# Substitutions in a minibinder against RimM

The target is the ribosome maturation factor RimM from Cryomorphaceae.

Target sequence: MIISKDNCFQLGYISKTQGFKGGLIAFFDVDDTRKYAKLGHILVELNGVLTPFFLETVNLKDKNFVHLKIEGVDNQDAANELAGNDIYLPLEDLPKLKDDAYYLHDLIGMTVIDATQGEVGIVEKVLDYNNNPLLQVMQNTDEILIPLIDNFVKQVDKKAKTIHIDVPEDLLDINKA

Starting binder sequence: VPPPTPEEIERDREFGRIFARILREKYPGLAREYGPREQARAFDEVIELAERELAERLARRRQ

Modelled complex:
């Protein structure tokens, strides 16, 4: 299928490179960036042609700026070829955007409940360096660091202020393993 | 989008076990003894090491 701009909307643009491993900062010109937290791909306009790129990570940071890692864009030179270009999504992809995404900062203060171990502790902060978010969970004065991997997070209940996880015991007993 | 396979779930769990071990071995006391910049580098290093070890384990299983 030929990808035409007539069948797309402009999501925003790639502002600049980030780091030496191909990271990018994009601006999403949308009302609610949360709807885009689990995007699997974007279209980048290169020389007037919409070219699909698959996303490894999307991290919503601040004021519609988003940190992206694109498959196959693994160094600064490759990322520089994409910087400054407009980005689009096919209109057919709009119904697939899920509203069950969460901002990382919404997790702070939530009670963490593991499927096996039960209540683990309270989220003190989210450590989000280089698109590798980690939960810092406090159990009294002990800290537990949990990588936010999709298969580890089973449910985020904003009303109950609980996050349900299913992780290896080793992550919860980090001082003993 | 299909649900993850049991193999994909176990792969992520194996990553978690490797991550926990490497973090404890290389950076005991990370939150107490390191500033934010050093923590960021340490977390990136541990994740990279865990991903590499997982990839090596998976490669050996595919023989």
């Amino acid at each position: 299928m030929i990808i035409s701009k007539d069948n797309c909307f402009q999501l925003g643009y790639i502002s600049k490179t980030q780091g030496f491993k191909g990271g990018l900062i994009a601006f999403f010109d949308v009302d609610d960036t949360r709807k885009y937290a689990k995007l699997g791909h974007i279209l980048v306009e290169l020389n007037g042609v919409l070219t699909p790129f698959f996303l490894e990570t999307v991290n919503l940071k601040d004021k519609n700026f988003v940190h992206l890692k694109i498959e196959g864009v693994d160094n600064q030179d490759a990322a520089n070829e994409l910087a400054g270009n407009d980005i689009y999504l096919p209109l057919e992809d709009l119904p697939k955007l899920k509203d069950d995404a969460y901002y990382l900062h919404d997790l702070i203060g939530m009670t963490v409940i593991d499927a096996t171990q039960g209540e683990v502790g309270i989220v003190e902060k989210v450590l989000d360096y280089n698109n590798n978010p980690l939960l810092q969970v406090m159990q009294n004065t002990d800290e537990i660091l949990i990588p936010l991997i999709d298969n580890f997070v089973k449910q985020v209940d904003k009303k109950a202020k609980t996050i349900h996880i299913d992780v290896p015991e080793d992550l919860l007993d980090i001082n003993k393993a | 989008v299909p649900p993850p396979t049991p193999e994909e779930i176990e792969r992520d769990r194996e990553f978690g076990r490797i991550f926990a071990r490497i973090l404890r071995e290389k950076y005991p006391g990370l939150a107490r003894e390191y500033g934010p910049r050093e923590q960021a580098r340490a977390f990136d290093e541990v994740i990279e090491l865990a991903e590499r070890e997982l990839a090596e384990r998976l490669a050996r299983r595919r023989q």

All structures and binding effects described here come from computer modelling, and none has been measured.

## D44L

In the starting design, which is the first reference, D44 on the binder's second helix lies against target N130 and hydrogen bonds to it. With leucine there, the predicted association is on par with the reference. L44 loses the hydrogen bond but touches target Y129, N130 and N132, so the broader packing probably offsets the lost polar contact. D44 stays.

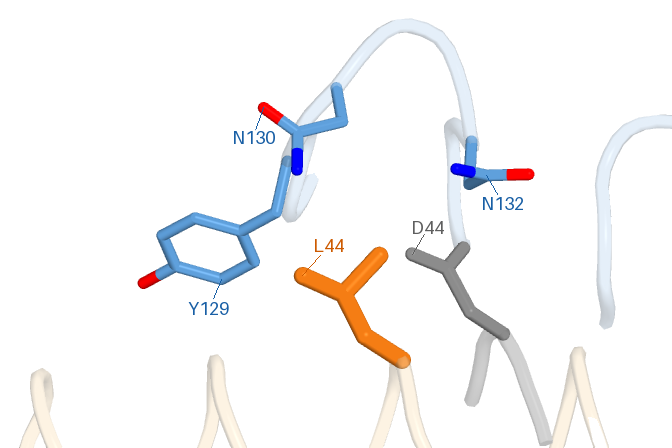
D44L beside target Y129, N130 and N132, with the old side chain in gray, the new one in orange and target residues in blue. Dashes in these pictures mark polar contacts in a single prediction; the text counts only contacts that most of the models share.

## L30N

L30 sits in the loop between the binder's helices and makes no consistent contact with the target. In the L30N variant, predicted recognition of the target is better. N30 rests against target E143, and a small polar amide plausibly suits this acidic neighborhood better than a hydrocarbon does. L30N is carried forward into the reference.

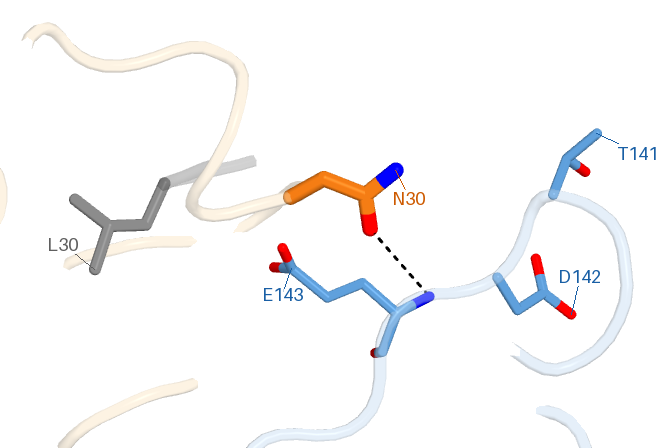
L30N near target T141, D142 and E143, with the old binder laid onto the new pose.

## I47V

I47, on the binder's second helix, packs against target N132. The I47V form is expected to grip the target about as tightly as the reference. Valine still reaches N132, which suggests that the extra carbon of isoleucine adds little. The reference keeps I47.

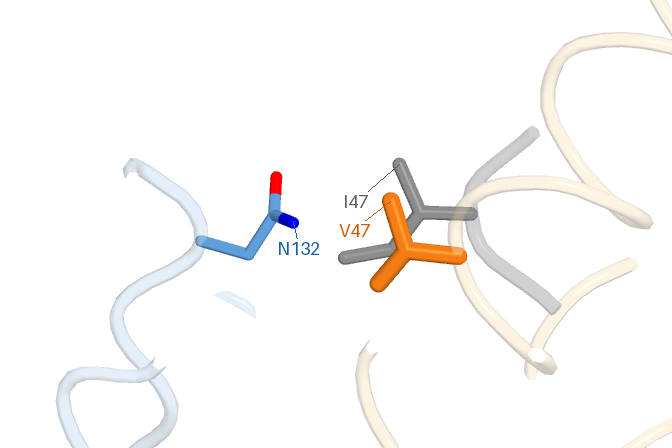
I47V beside target N132.

## L23P

L23, on the binder's first helix, makes a hydrophobic contact with target L145. When proline replaces it, predicted affinity falls. P23 has no lasting contact with the target. Proline also lacks the backbone NH needed for helical hydrogen bonding, so the cost could come from lost packing, a disturbed helix or both. L23 is retained.

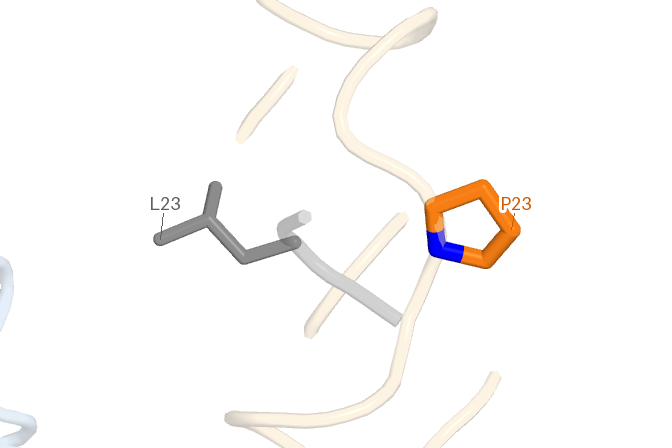
L23P, with the old binder laid onto the new pose and no target residue close enough to be drawn.

## F43I

In the current reference, F43 on the binder's second helix lies against target L127, L134 and L145. The modelled grip of the F43I variant tightens. I43 keeps L134 and meets target Y129 in place of the other leucines, while binder R32 gains a salt bridge with target E124. A smaller aliphatic side chain may let the binder settle differently, so some of the benefit could arise away from position 43. F43I joins L30N in the reference.

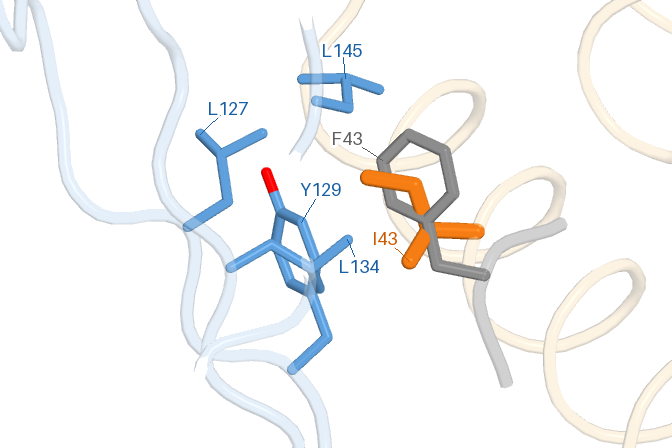
F43I among target L127, Y129, L134 and L145.

## F19I

F19 projects from the binder's first helix onto a hydrophobic patch formed by target L134, P147 and L171. For the binder carrying F19I, the predicted association is strongly disfavored relative to the reference. I19 reaches only P147. Elsewhere in the binder, F15 loses its contact with target P147 and Q39 loses its hydrogen bond to target Y129, although I43 picks up target L127.

The broad ring seems to span a patch that isoleucine cannot, and the wider rearrangement suggests that it helps seat both helices. F19 stays.

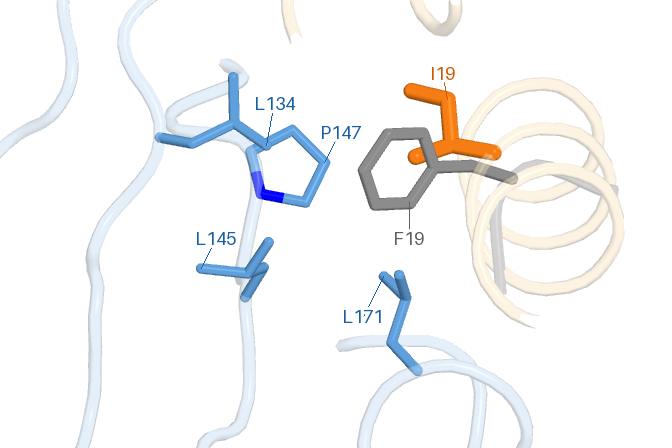
F19I among target L134, L145, P147 and L171.

## I47V alongside I43

Binder I47 still packs against target N132, and the valine substitution is now made with isoleucine at position 43, one helical turn away. Predicted recognition of the target is intact. V47 keeps the N132 contact, and binder D44 gains packing against target N130. Position 47 appears to accept either side chain in both backgrounds, and the reference is unchanged.

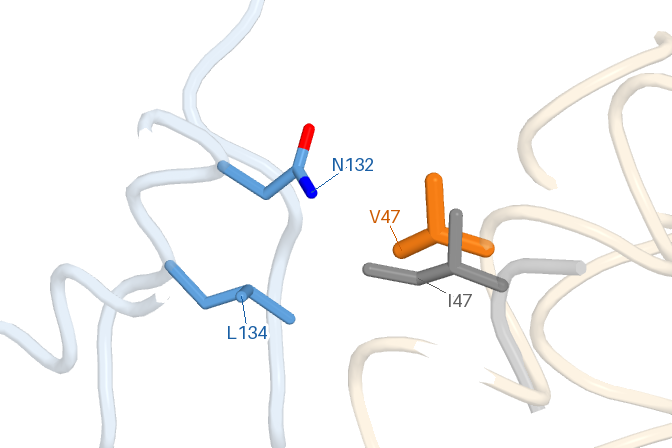
I47V near target N132 and L134.

## A20V

A20, next to F19 on the binder's first helix, lies against target D170 and L171. The A20V form is predicted to grip the target less tightly. Valine touches the same residues, so the contacts alone do not explain the loss. Its branched side chain may crowd a close approach, and it also suits a helix less well than alanine. A20 is kept.

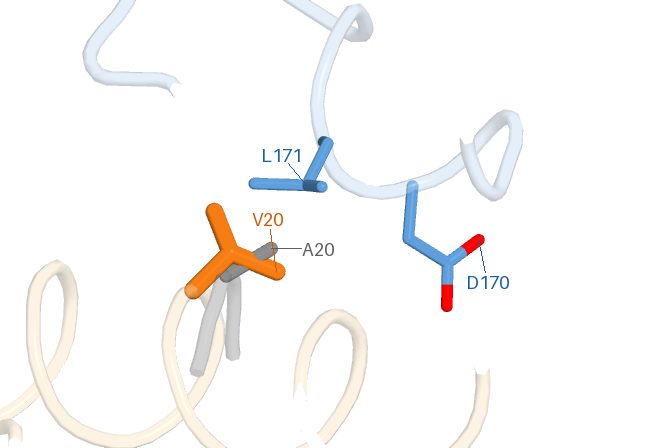
A20V against target D170 and L171.

## R13V

R13, on the binder's first helix, forms a salt bridge with target D166, hydrogen bonds to the backbone of D166 and V167, and packs against V167 and P168. With valine in its place, computed affinity falls. V13 retains only the P168 contact, and a new salt bridge between binder R17 and target D170 does not make up the difference. The site likely needs the reach, charge and hydrogen bond donors that arginine supplies together. R13 remains.

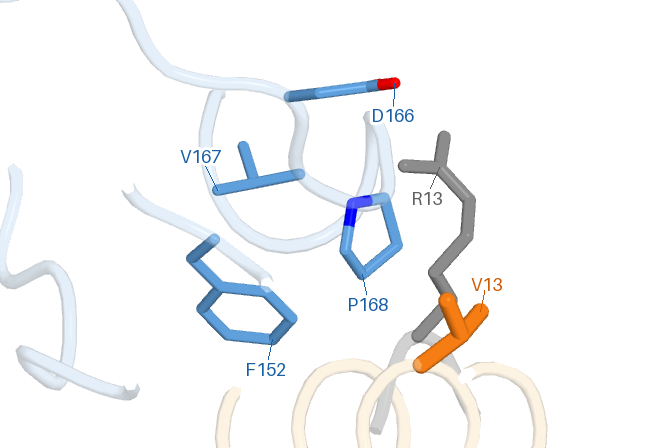
R13V near target F152, D166, V167 and P168.

## F15W

F15, on the binder's first helix, covers target P147 and I149. The predicted grip of the F15W variant neither tightens nor loosens appreciably. Tryptophan lies on the same residues, so there seems to be room for a larger ring but nothing more for it to gain. The reference keeps F15.

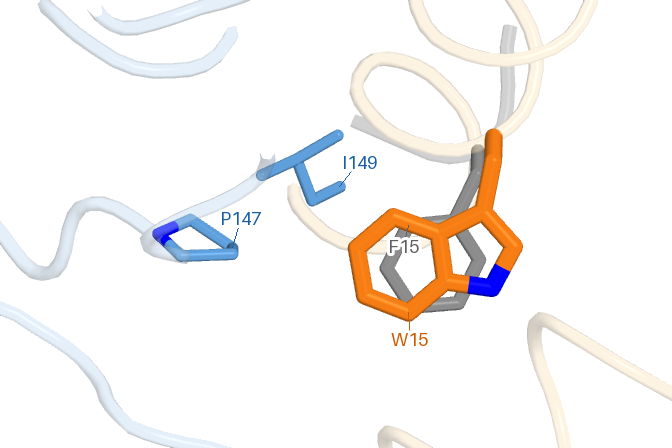
F15W against target P147 and I149.

## A20S

Binder A20, in contact with target D170 and L171, is here replaced by serine. The modelled association is on par with the reference. S20 keeps both contacts and adds a hydrogen bond to the D170 backbone, while binder R24 comes to touch target N175.

The new bond may only repay the cost of taking a hydroxyl out of water. Taken with A20V, this suggests that small size matters more than polarity at position 20. Alanine stays.

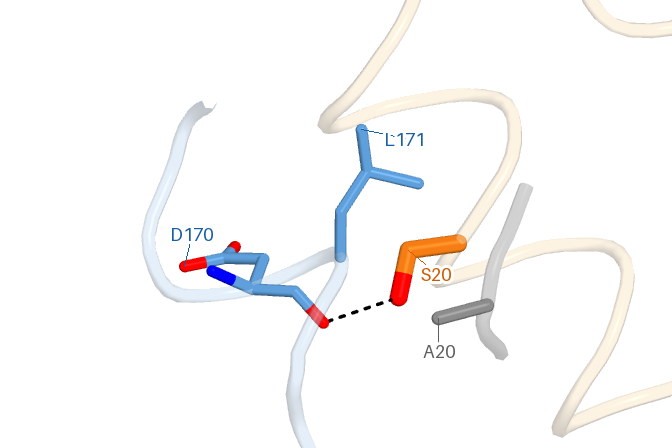
A20S against target D170 and L171.

## D12Q

D12, on the binder's first helix, packs against target I149 and N151 and hydrogen bonds to N151. In the D12Q variant, predicted recognition is essentially unchanged. Glutamine keeps the hydrogen bond and the I149 contact but no longer packs against N151. Since a neutral amide serves about as well, the negative charge is probably dispensable. D12 is left in place.

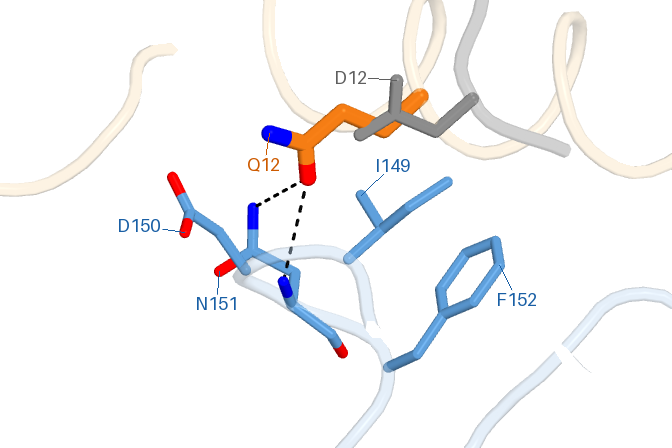
D12Q near target I149, D150, N151 and F152.

## A31Y

A31, in the binder's connecting loop, hydrogen bonds through its backbone to target E143. The A31Y form is expected to grip the target about as tightly as the reference. Y31 keeps that bond, packs against target L127 and L145, and hydrogen bonds to target Y129. However, binder Q39 loses its own hydrogen bond to Y129, and this exchange may be why the added contacts bring no clear benefit. Tyrosine is not carried forward.

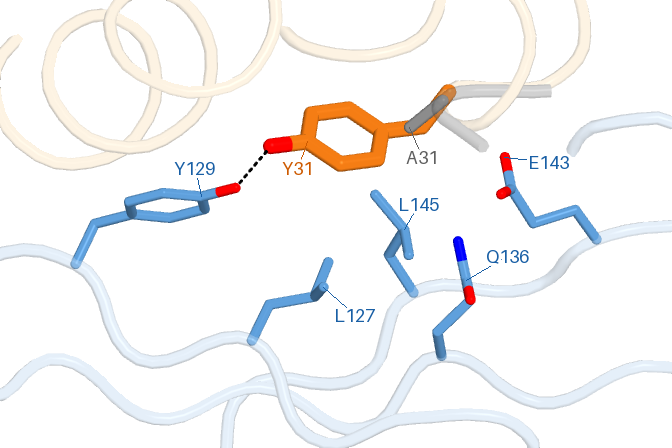
A31Y among target L127, Y129, Q136, E143 and L145.

## A31L

The same binder alanine, with its backbone hydrogen bond to target E143, is changed to leucine. Predicted affinity rises. L31 preserves the backbone bond and adds packing against target L145. Tyrosine also reaches L145, but leucine does so without costing binder Q39 its bond to target Y129, which may account for the difference. A31L joins L30N and F43I in the reference.

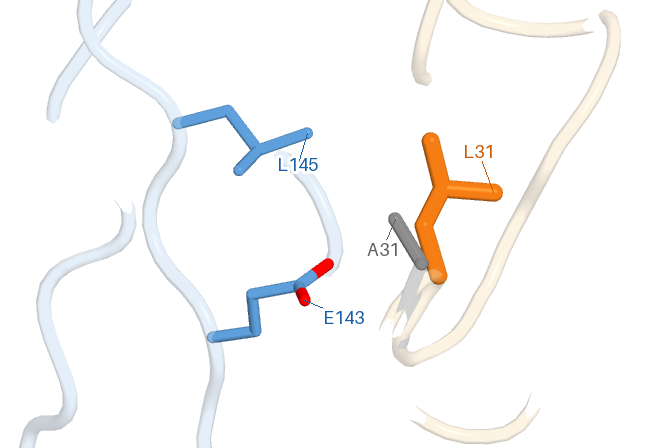
A31L beside target E143 and L145.

## I43V

I43, on the binder's second helix, packs against target Y129 and L134. The computed grip of the I43V variant holds roughly steady. Valine maintains both contacts, and binder Q39 gains one with target L127. This fits the idea that position 43 suits a compact, branched hydrophobic residue whose exact length matters little. I43 is retained.

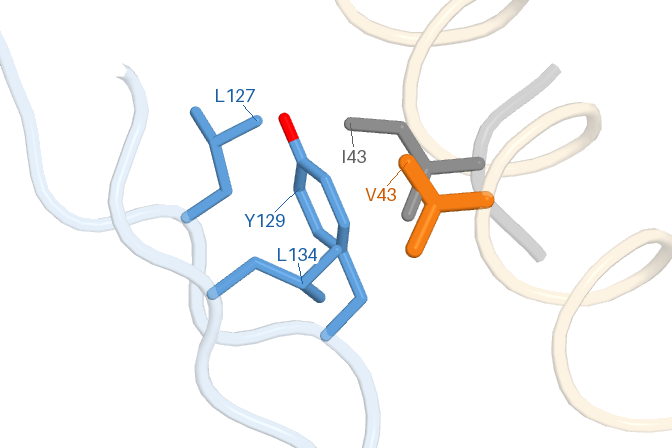
I43V near target L127, Y129 and L134.

## E8D

E8, near the start of the binder's first helix, only grazes target N151. For the binder carrying E8D, the predicted association is comparable to that of the reference. Aspartate keeps the charge and makes equally marginal contact, so this position probably contributes little to the interface. E8 stays.

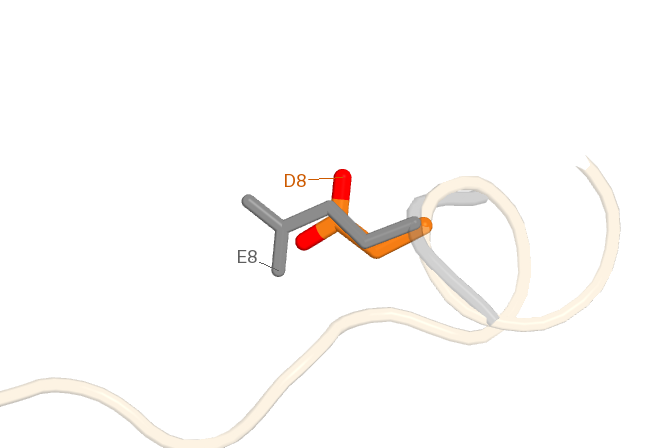
E8D, with no target residue close enough to be drawn.

## N30L

In the current reference, binder N30 packs against target E143 and hydrogen bonds to the backbone of target T141 and E143. With the original leucine restored, predicted recognition is poorer. L30 merely brushes target L145. Binder L31 gains packing against target Q136 and E143 but loses its backbone bond to E143, and binder R32 loses both its salt bridge with target E124 and its contact with target M138.

Leucine has no side-chain group that can hydrogen bond, and the neighboring losses suggest that the asparagine holds the whole loop in place on the target. N30 is kept.

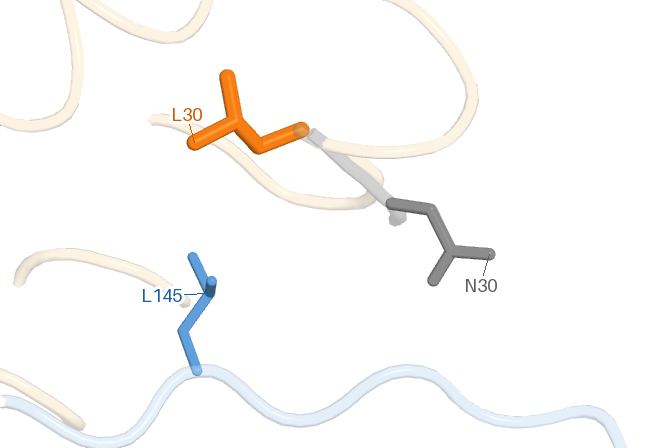
N30L near target L145, with the old binder laid onto the new pose.

## The resulting design

The best design overall carries L30N, A31L and F43I. It is predicted to bind far better than the starting design, and its interface is modelled with confidence.

Final binder sequence: VPPPTPEEIERDREFGRIFARILREKYPGNLREYGPREQARAIDEVIELAERELAERLARRRQ

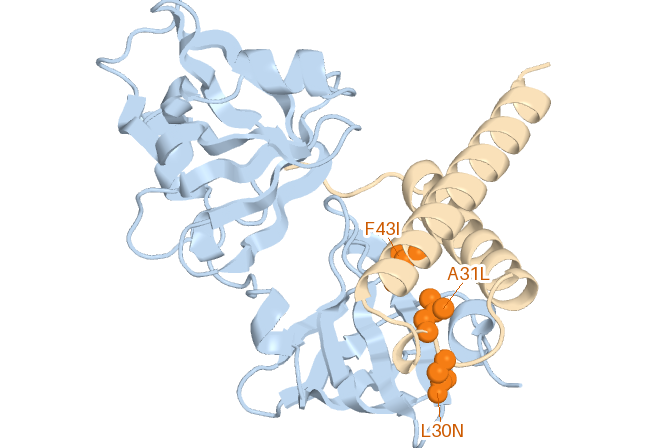
The whole final complex, with the target in pale blue, the binder in pale orange and the side chains that differ from the start as orange spheres.

## What the predictions favor against RimM

On the binder's first helix, the predictions favor a broad aromatic ring at position 19 over target L134, P147 and L171, and arginine at 13 to engage target D166 and the adjoining backbone. Position 20 does best with a small residue, alanine or serine, against target D170 and L171, and leucine at 23 supplies packing on target L145. There is more latitude at 15, where phenylalanine or tryptophan covers target P147 and I149, and at 12, where aspartate or glutamine bonds to target N151.

In the binder's loop, they favor asparagine at 30 to hydrogen bond with the backbone of target T141 and E143, and leucine at 31 to reach target L145. Binder R32 pairs with target E124 in this arrangement, although its own contribution is untested. On the second helix, isoleucine or valine suits position 43 against target Y129 and L134, while positions 44 and 47 tolerate the substitutions tried.

The changes predicted to weaken binding are isoleucine at 19 above all, along with valine at 13 or 20, proline at 23, leucine at 30 and a return to phenylalanine at 43. Extra contacts alone, as with Y31 and S20, do not ensure a predicted gain, so each substitution is best judged together with what its neighbors keep or lose.